The starting design is a nanobody modelled against a DRBM domain-containing protein from Agaricomycetes fungi, lying across several of the target's strands and an adjoining loop. All structures and changes in binding described here come from computation, and none has been measured.

Target: MDFDARIGTYTFKPWSPLWGYLPQINEWGRGQVQWHVARVGGPDHVPQFQAVPIWYGQPLVQYTCWGYTKKAAKESAARAMALSGHC

Starting nanobody: QVQLQESGGGLVQTGGSLRLSCKASGRPSDIEIAAWSRQAPGKQREFVASIFVGTGGTYYSGSVKGRFTVSRDNAKETVYLQMNDLKPEDSAVYYCAAFVRVRVGGERRFIDYWGRGTQVTVSS

Folding the sequences together gives this model.
């Protein structure tokens, strides 16, 4: 099933330092969301990471995000999914 | 800047095997993700398999996992789809796609390129 064809029904809690979008996307996905995370640039002391959500095996390239840590990149991509209206 | 050409399609009996190739030209070194999708008549295009060039990571739809294998060669110009234990429901036009990361005004995004497709027909 195409992710972007879904009409989302999940209610996300507002972001907080203790409760971000990444744990909520993982909860919504029930084990069907994986993350492809890799360093894609930057010097060793300021690396740049890319996170691509993998949903039922399909890379959701349209929700790819970047950050200075693996966690930050994943959190940004999870936010993009959560705000898409398709969860 | 990327051109994709699929080949290797054809007619095969149920239980048979085929190997599809996707040759990239133009700027093939810019490809970060390659993927296979397929479309049967009257159906929406569906994801089949993907490979991440930098890590070698592969991912599959549930319908093909265990039967199909995506890979790429050492030259990084050709991506393959090995299809084993083929079934009539695998009959479709198979498309190769490539995703290239670009920076536009400091903003990062992917641009997708698609081939014209190759027909796979699995007979009973």
């Amino acid at each position: 099933m195409d992710f972007d064809a879904r009409i989302g029904t999940y209610t996300f809690k507002p972001w907080s330092p203790l409760w971000g979008y990444l744990p909520q996307i993982n909860e919504w996905g029930r084990g069907q969301v994986q993350w492809h995370v890799a360093r894609v640039g930057g010097p060793d002391h300021v690396p740049q990471f890319q996170a691509v959500p993998i949903w039922y095996g399909q890379p959701l390239v349209q929700y790819t995000c970047w950050g200075y840590t693996k966690k930050a990149a994943k959190e940004s991509a999870a936010r993009a999914m959560a705000l898409s209206g398709h969860c | 800047q990327v051109q994709l050409q699929e080949s290797g399609g054809g007619l095969v009996q149920t239980g048979g095997s085929l190997r599809l190739s996707c040759k990239a030209s133009g700027r093939p070194s810019d490809i970060e993700i390659a993927a296979w999708s397929r479309q049967a008549p009257g159906k929406q295009r569906e994801f089949v398999a993907s490979i991440f060039v930098g890590t070698g990571g592969t991912y599959y739809s549930g319908s093909v996992k265990g039967r199909f294998t995506v890979s790429r060669d050492n030259a990084k110009e050709t991506v393959y789809l090995q299809m084993n234990d083929l079934k009539p429901e695998d009959s479709a036009v198979y498309y190769c796609a490539a995703f290239v990361r670009v920076r536009v005004g400091g903003e990062r995004r992917f641009i997708d390129y698609w081939g014209r497709g190759t027909q796979v027909t699995v007979s009973s």

Residues are numbered sequentially along each chain, without an antibody numbering scheme. The nanobody's CDR2 supplies F52, T55 and Y59, which gather around target H36, with the two rings also reaching target I54. Its F47 and S50 rest against the target loop at P59. From CDR3, F99 and F110 meet target V61, while R101 and R108 lie against target W66. Each mutant is compared with the parent sequence, the best design up to that point.

The mutant combining S50T and F52L in CDR2 is predicted to bind far more weakly. In the parent sequence, S50 touches target P59, and F52 spans target H36, V52, I54 and P59. The mutant has no reliable pose. A smaller side chain at 52 or a branched one at 50 could be responsible.

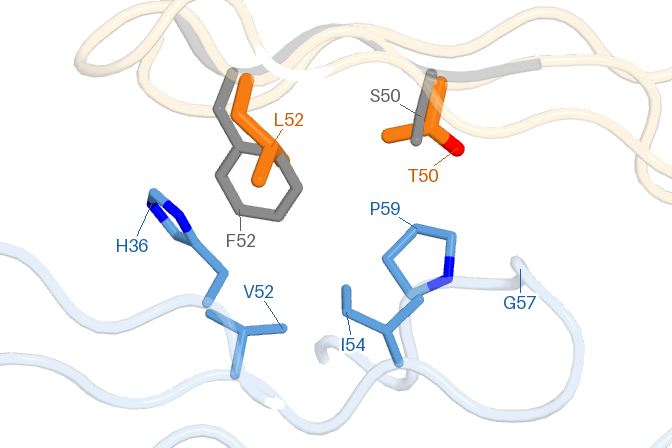
S50T and F52L are shown with target H36, V52, I54 and P59, with old side chains in gray, new ones in orange and target residues in blue. Here and below, any dashes link polar atoms that lie close in one sampled model; the discussion ignores those that don't recur across predictions.

E32I, in CDR1, is expected to reduce affinity. Both glutamate and isoleucine only graze target Q50, so the contacts offer little explanation, though a polar side chain may be a better neighbour for that amide.

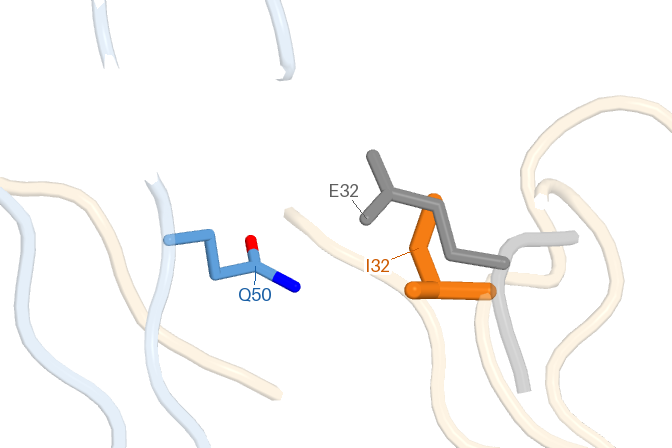
E32I is shown beside target Q50.

On its own, S50I ranks much worse. Serine fits against target P59, whereas with isoleucine the complex cannot be placed with confidence. The likely inference is that this spot has little room for a bulky, branched side chain.

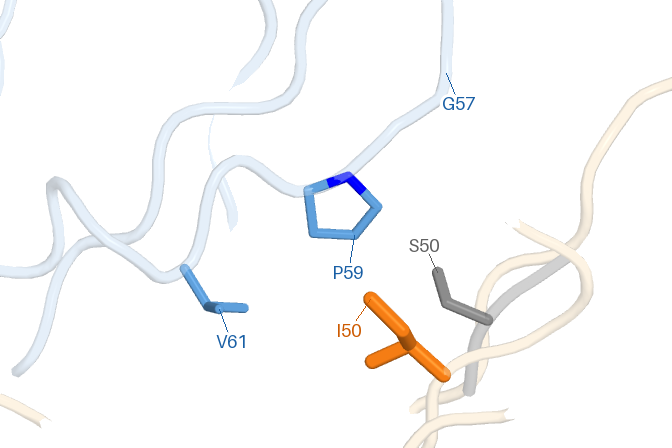
S50I is shown with target G57, P59 and V61.

Changing F99M and R101V together in CDR3 is predicted to weaken binding severely. The pair removes the ring that meets target V61 and the long side chain that lies on target W66. No dependable pose results, and the two effects cannot be separated.

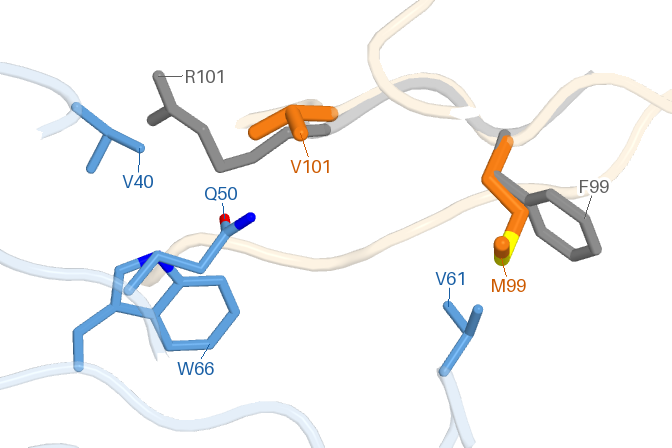
F99M and R101V are laid onto the parent pose, with target V40, Q50, V61 and W66.

With S50N and Y59P, predicted binding is far weaker. The nanobody's Y59 hydrogen-bonds to target H36 and packs against H36, I54 and G57. Proline has neither the reach nor the hydroxyl and may distort the backbone, while asparagine adds bulk beside target P59. The model settles on no convincing arrangement.

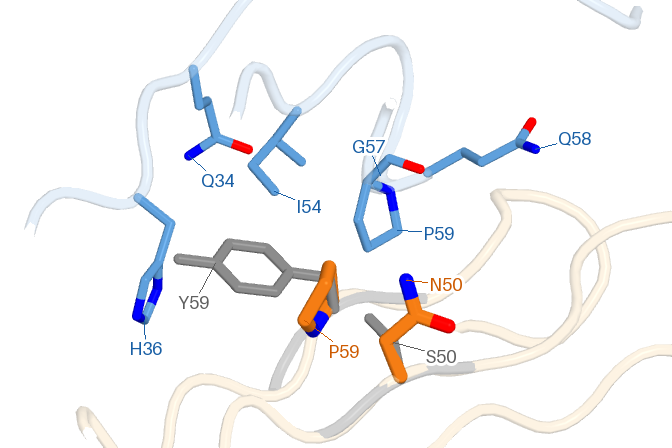
S50N and Y59P are laid onto the parent pose, with target H36, I54, G57 and P59.

F99H is predicted to strengthen binding. Histidine rests on target V61 just as phenylalanine does, so no new contact accounts for the gain. A smaller, more polar ring may simply suit this site. The mutant becomes the parent sequence.

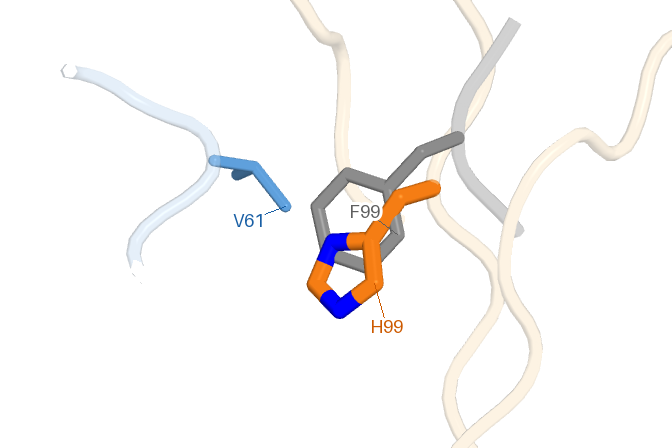
F99H is shown against target V61.

Adding G57A in CDR2 and D112S in CDR3 is expected to enhance affinity, and both changes are kept. Nanobody residue 57 only brushes target H36 before and after, and residue 112 has no lasting contact in either form. The nanobody's Y59 even loses its hydrogen bond to H36. The benefit may be indirect, perhaps from a stiffer CDR2 or the removal of a negative charge.

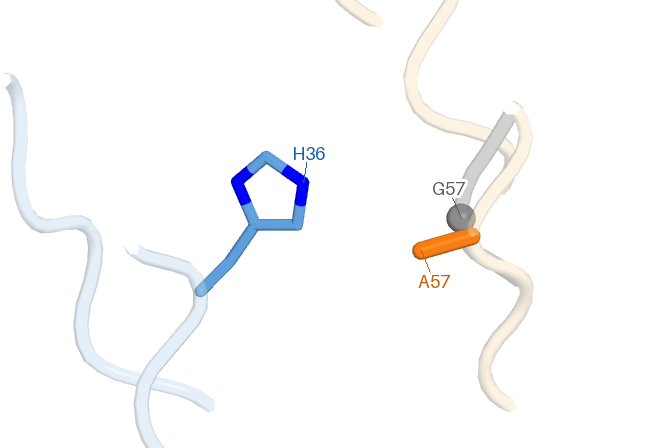
G57A is shown near target H36.

The mutant carrying I33L in CDR1 and G54E in CDR2 ranks worse. Isoleucine lightly touches target P59 and V61, whereas leucine packs on P59 alone. Nanobody residue 54 stays clear of the target, but losing its glycine could strain the loop. Neither change can be singled out.

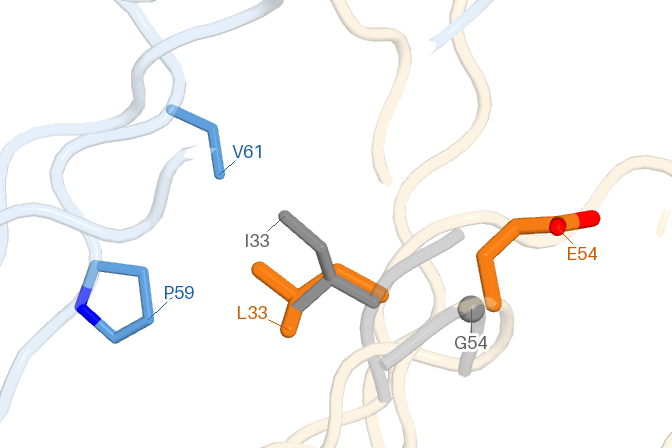
I33L and G54E are shown with target P59 and V61.

Y59N is predicted to weaken binding greatly. The tyrosine covers target H36, I54 and G57, and with asparagine no trustworthy pose remains. Since this change is made alone, it suggests that a short amide cannot replace the ring's broad packing surface.

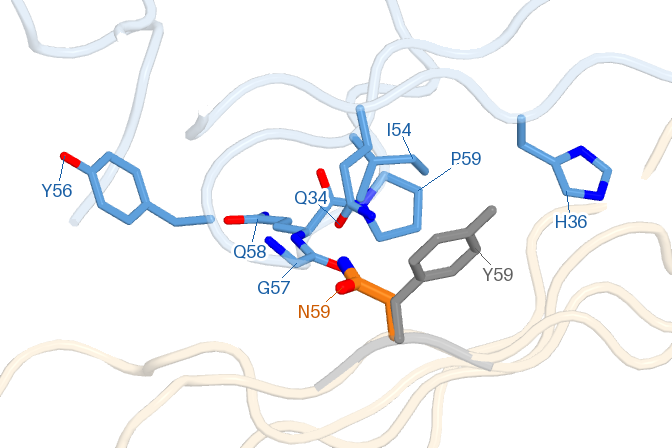
Y59N is laid onto the parent pose, with target H36, I54, G57 and P59.

Predicted binding is stronger with S50A and F110M, and both pass into the parent sequence. Alanine keeps the contact with target P59, consistent with a preference for small residues there. In CDR3, methionine retains phenylalanine's contacts with target V61 and T64 and adds W66, plausibly because it is flexible. The nanobody's Y59 also trades target G57 for P59. How the gain divides between the changes is unknown.

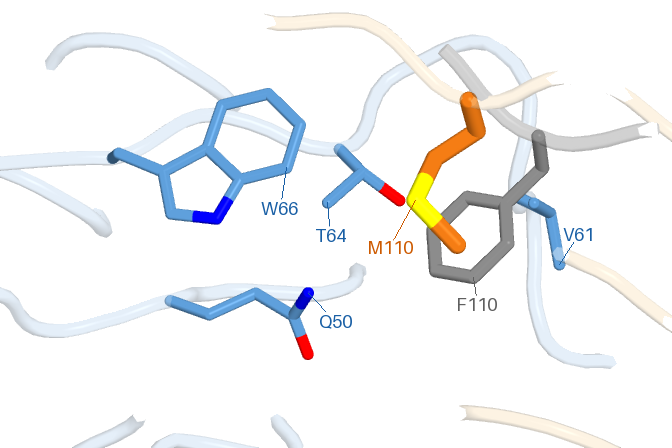
F110M is shown with target Q50, V61, T64 and W66.

Y59F with R109S leaves expected affinity about the same, and neither is adopted. Phenylalanine still packs on target H36 and I54, though no longer on P59, implying that the ring matters more than the hydroxyl. CDR3 residue 109 merely skims target W66 in either form, and the nanobody's R101 picks up target V40.

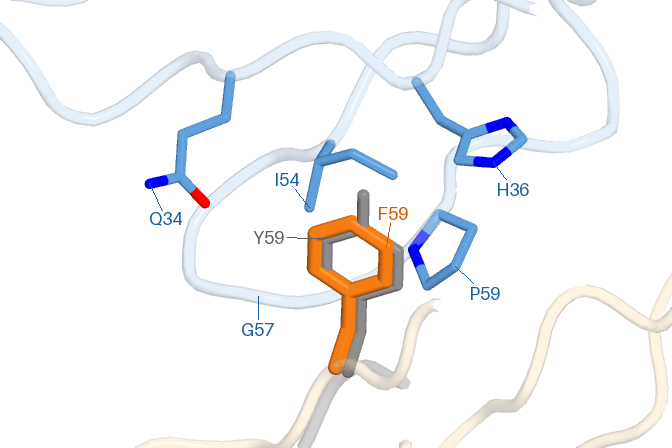
Y59F is shown with target H36, I54, G57 and P59.

T55V is expected to reduce affinity. Valine is nearly the same shape as threonine but has a methyl in place of the hydroxyl. The hydrogen bond to target H36 disappears and the packing there fades, which points to a real role for that hydroxyl. New contacts from the nanobody's R101 to target V40 and Q50 do not make up the loss.

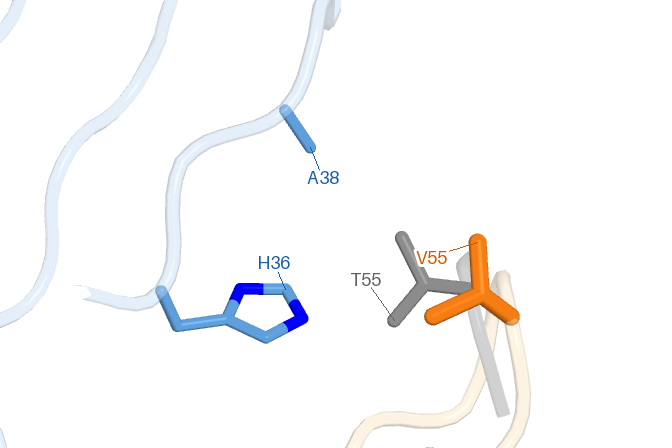
T55V is shown with target H36 and A38.

F52N together with Y59Q ranks far worse. Both CDR2 rings lie on target H36, I54 and P59, and F52 also covers V52. Two amides are probably a poor match for this largely nonpolar patch, and the predicted placement becomes uncertain.

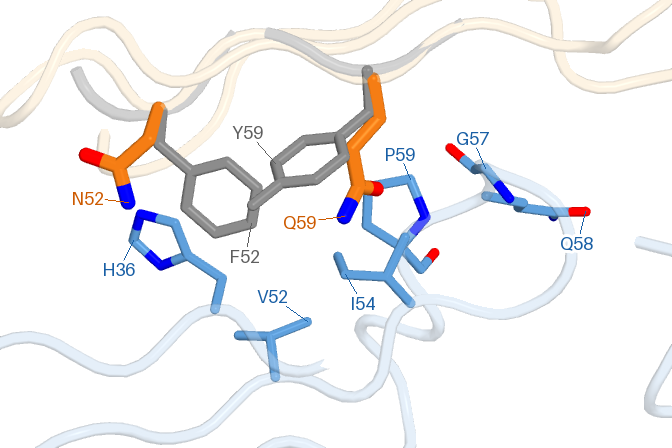
F52N and Y59Q are laid onto the parent pose, with target H36, V52, I54 and P59.

R108P and R109K make no appreciable difference to predicted binding, so the parent sequence stands. Proline keeps the packing on target W66 but gives up arginine's hydrogen bond to target Q48, and lysine at 109 remains peripheral. The nanobody's R101 may compensate, since it now hydrogen-bonds to Q48 and to the backbone of target V40.

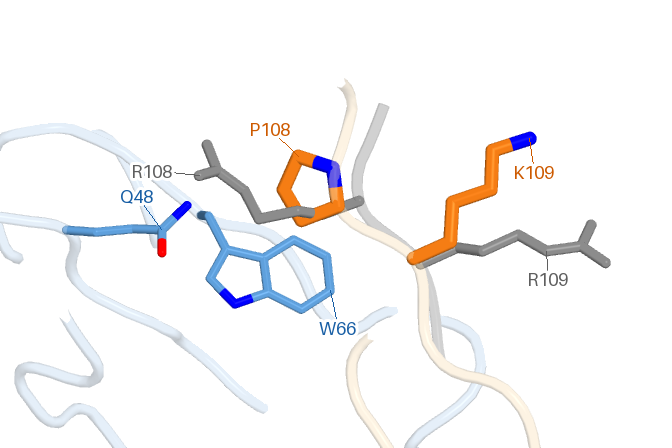
R108P and R109K are shown with target Q48 and W66.

Pairing F52L with R108Y is predicted to weaken binding sharply. Tyrosine loses the hydrogen bond to target Q48 but packs on V40, Q48 and W66, and the nanobody's R101 gains target V40 and Q50. Leucine, however, keeps only target H36, letting go of V52, I54 and P59, while the nanobody's T55 and Y59 both lose H36. This loosening of CDR2 makes F52L the likelier cause, although it is never tried alone.

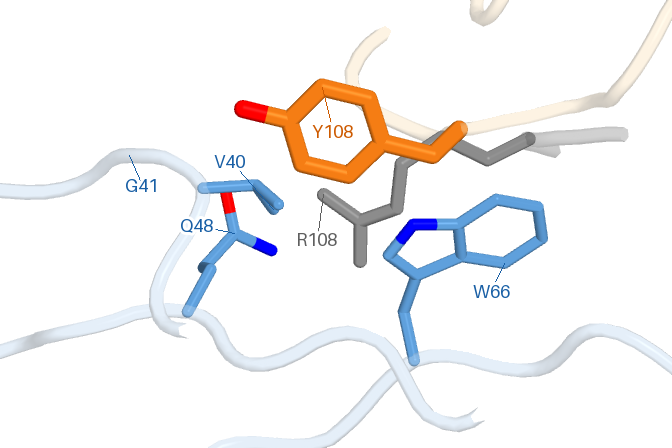
R108Y is shown with target V40, G41, Q48 and W66.

F52D with Y59R also ranks much worse, and the nanobody adopts a different pose. Aspartate makes no sustained contact, while arginine forms salt bridges with target D2 and D4 and touches Q62. Two charges seem unable to hold the patch that the rings cover, and the new ion pairs do not offset its loss.

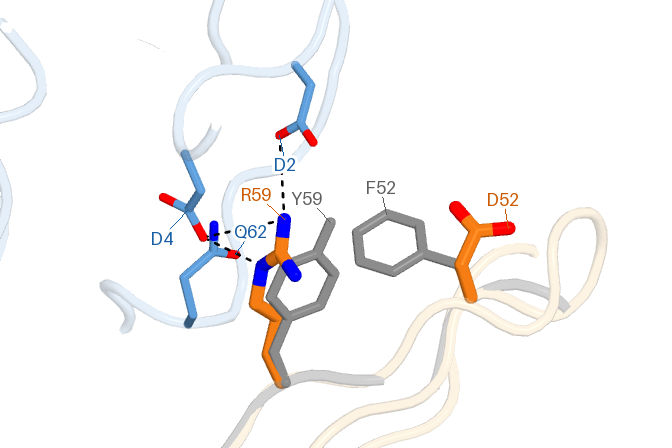
F52D and Y59R are shown with target D2, D4 and Q62, with the old binder laid onto the new pose.

The best design carries S50A, G57A, F99H, F110M and D112S. It ranks far better than the start, and its interface is predicted with confidence. In this model, CDR1 also contributes, with E32 hydrogen-bonding to target Q50 and I33 packing on target V61.

Final nanobody: QVQLQESGGGLVQTGGSLRLSCKASGRPSDIEIAAWSRQAPGKQREFVAAIFVGTGATYYSGSVKGRFTVSRDNAKETVYLQMNDLKPEDSAVYYCAAHVRVRVGGERRMISYWGRGTQVTVSS

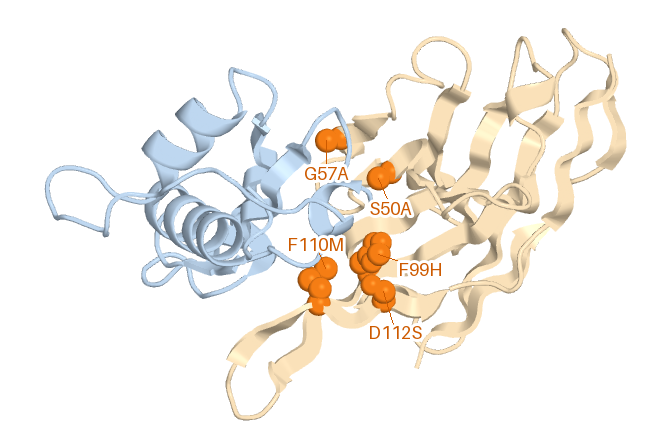
The whole final complex is shown with the target in pale blue, the nanobody in pale orange and the side chains that differ from the start as orange spheres.

For this target, the predictions favor aromatic rings at nanobody positions 52 and 59, covering the patch formed by target H36, V52, I54 and P59, with threonine at 55 to hydrogen-bond to H36. Against target P59, they favor a small residue such as alanine at 50, alongside the framework's F47. In CDR3, histidine at 99 suits target V61, and the best design uses methionine at 110 to reach target V61, T64 and W66, with R101 also lying on W66. Positions 108 and 109 appear more tolerant. The predictions argue against bulk at 50, nonaromatic replacements for the two CDR2 rings, and exchanging the polar groups at 32 and 55 for hydrocarbon.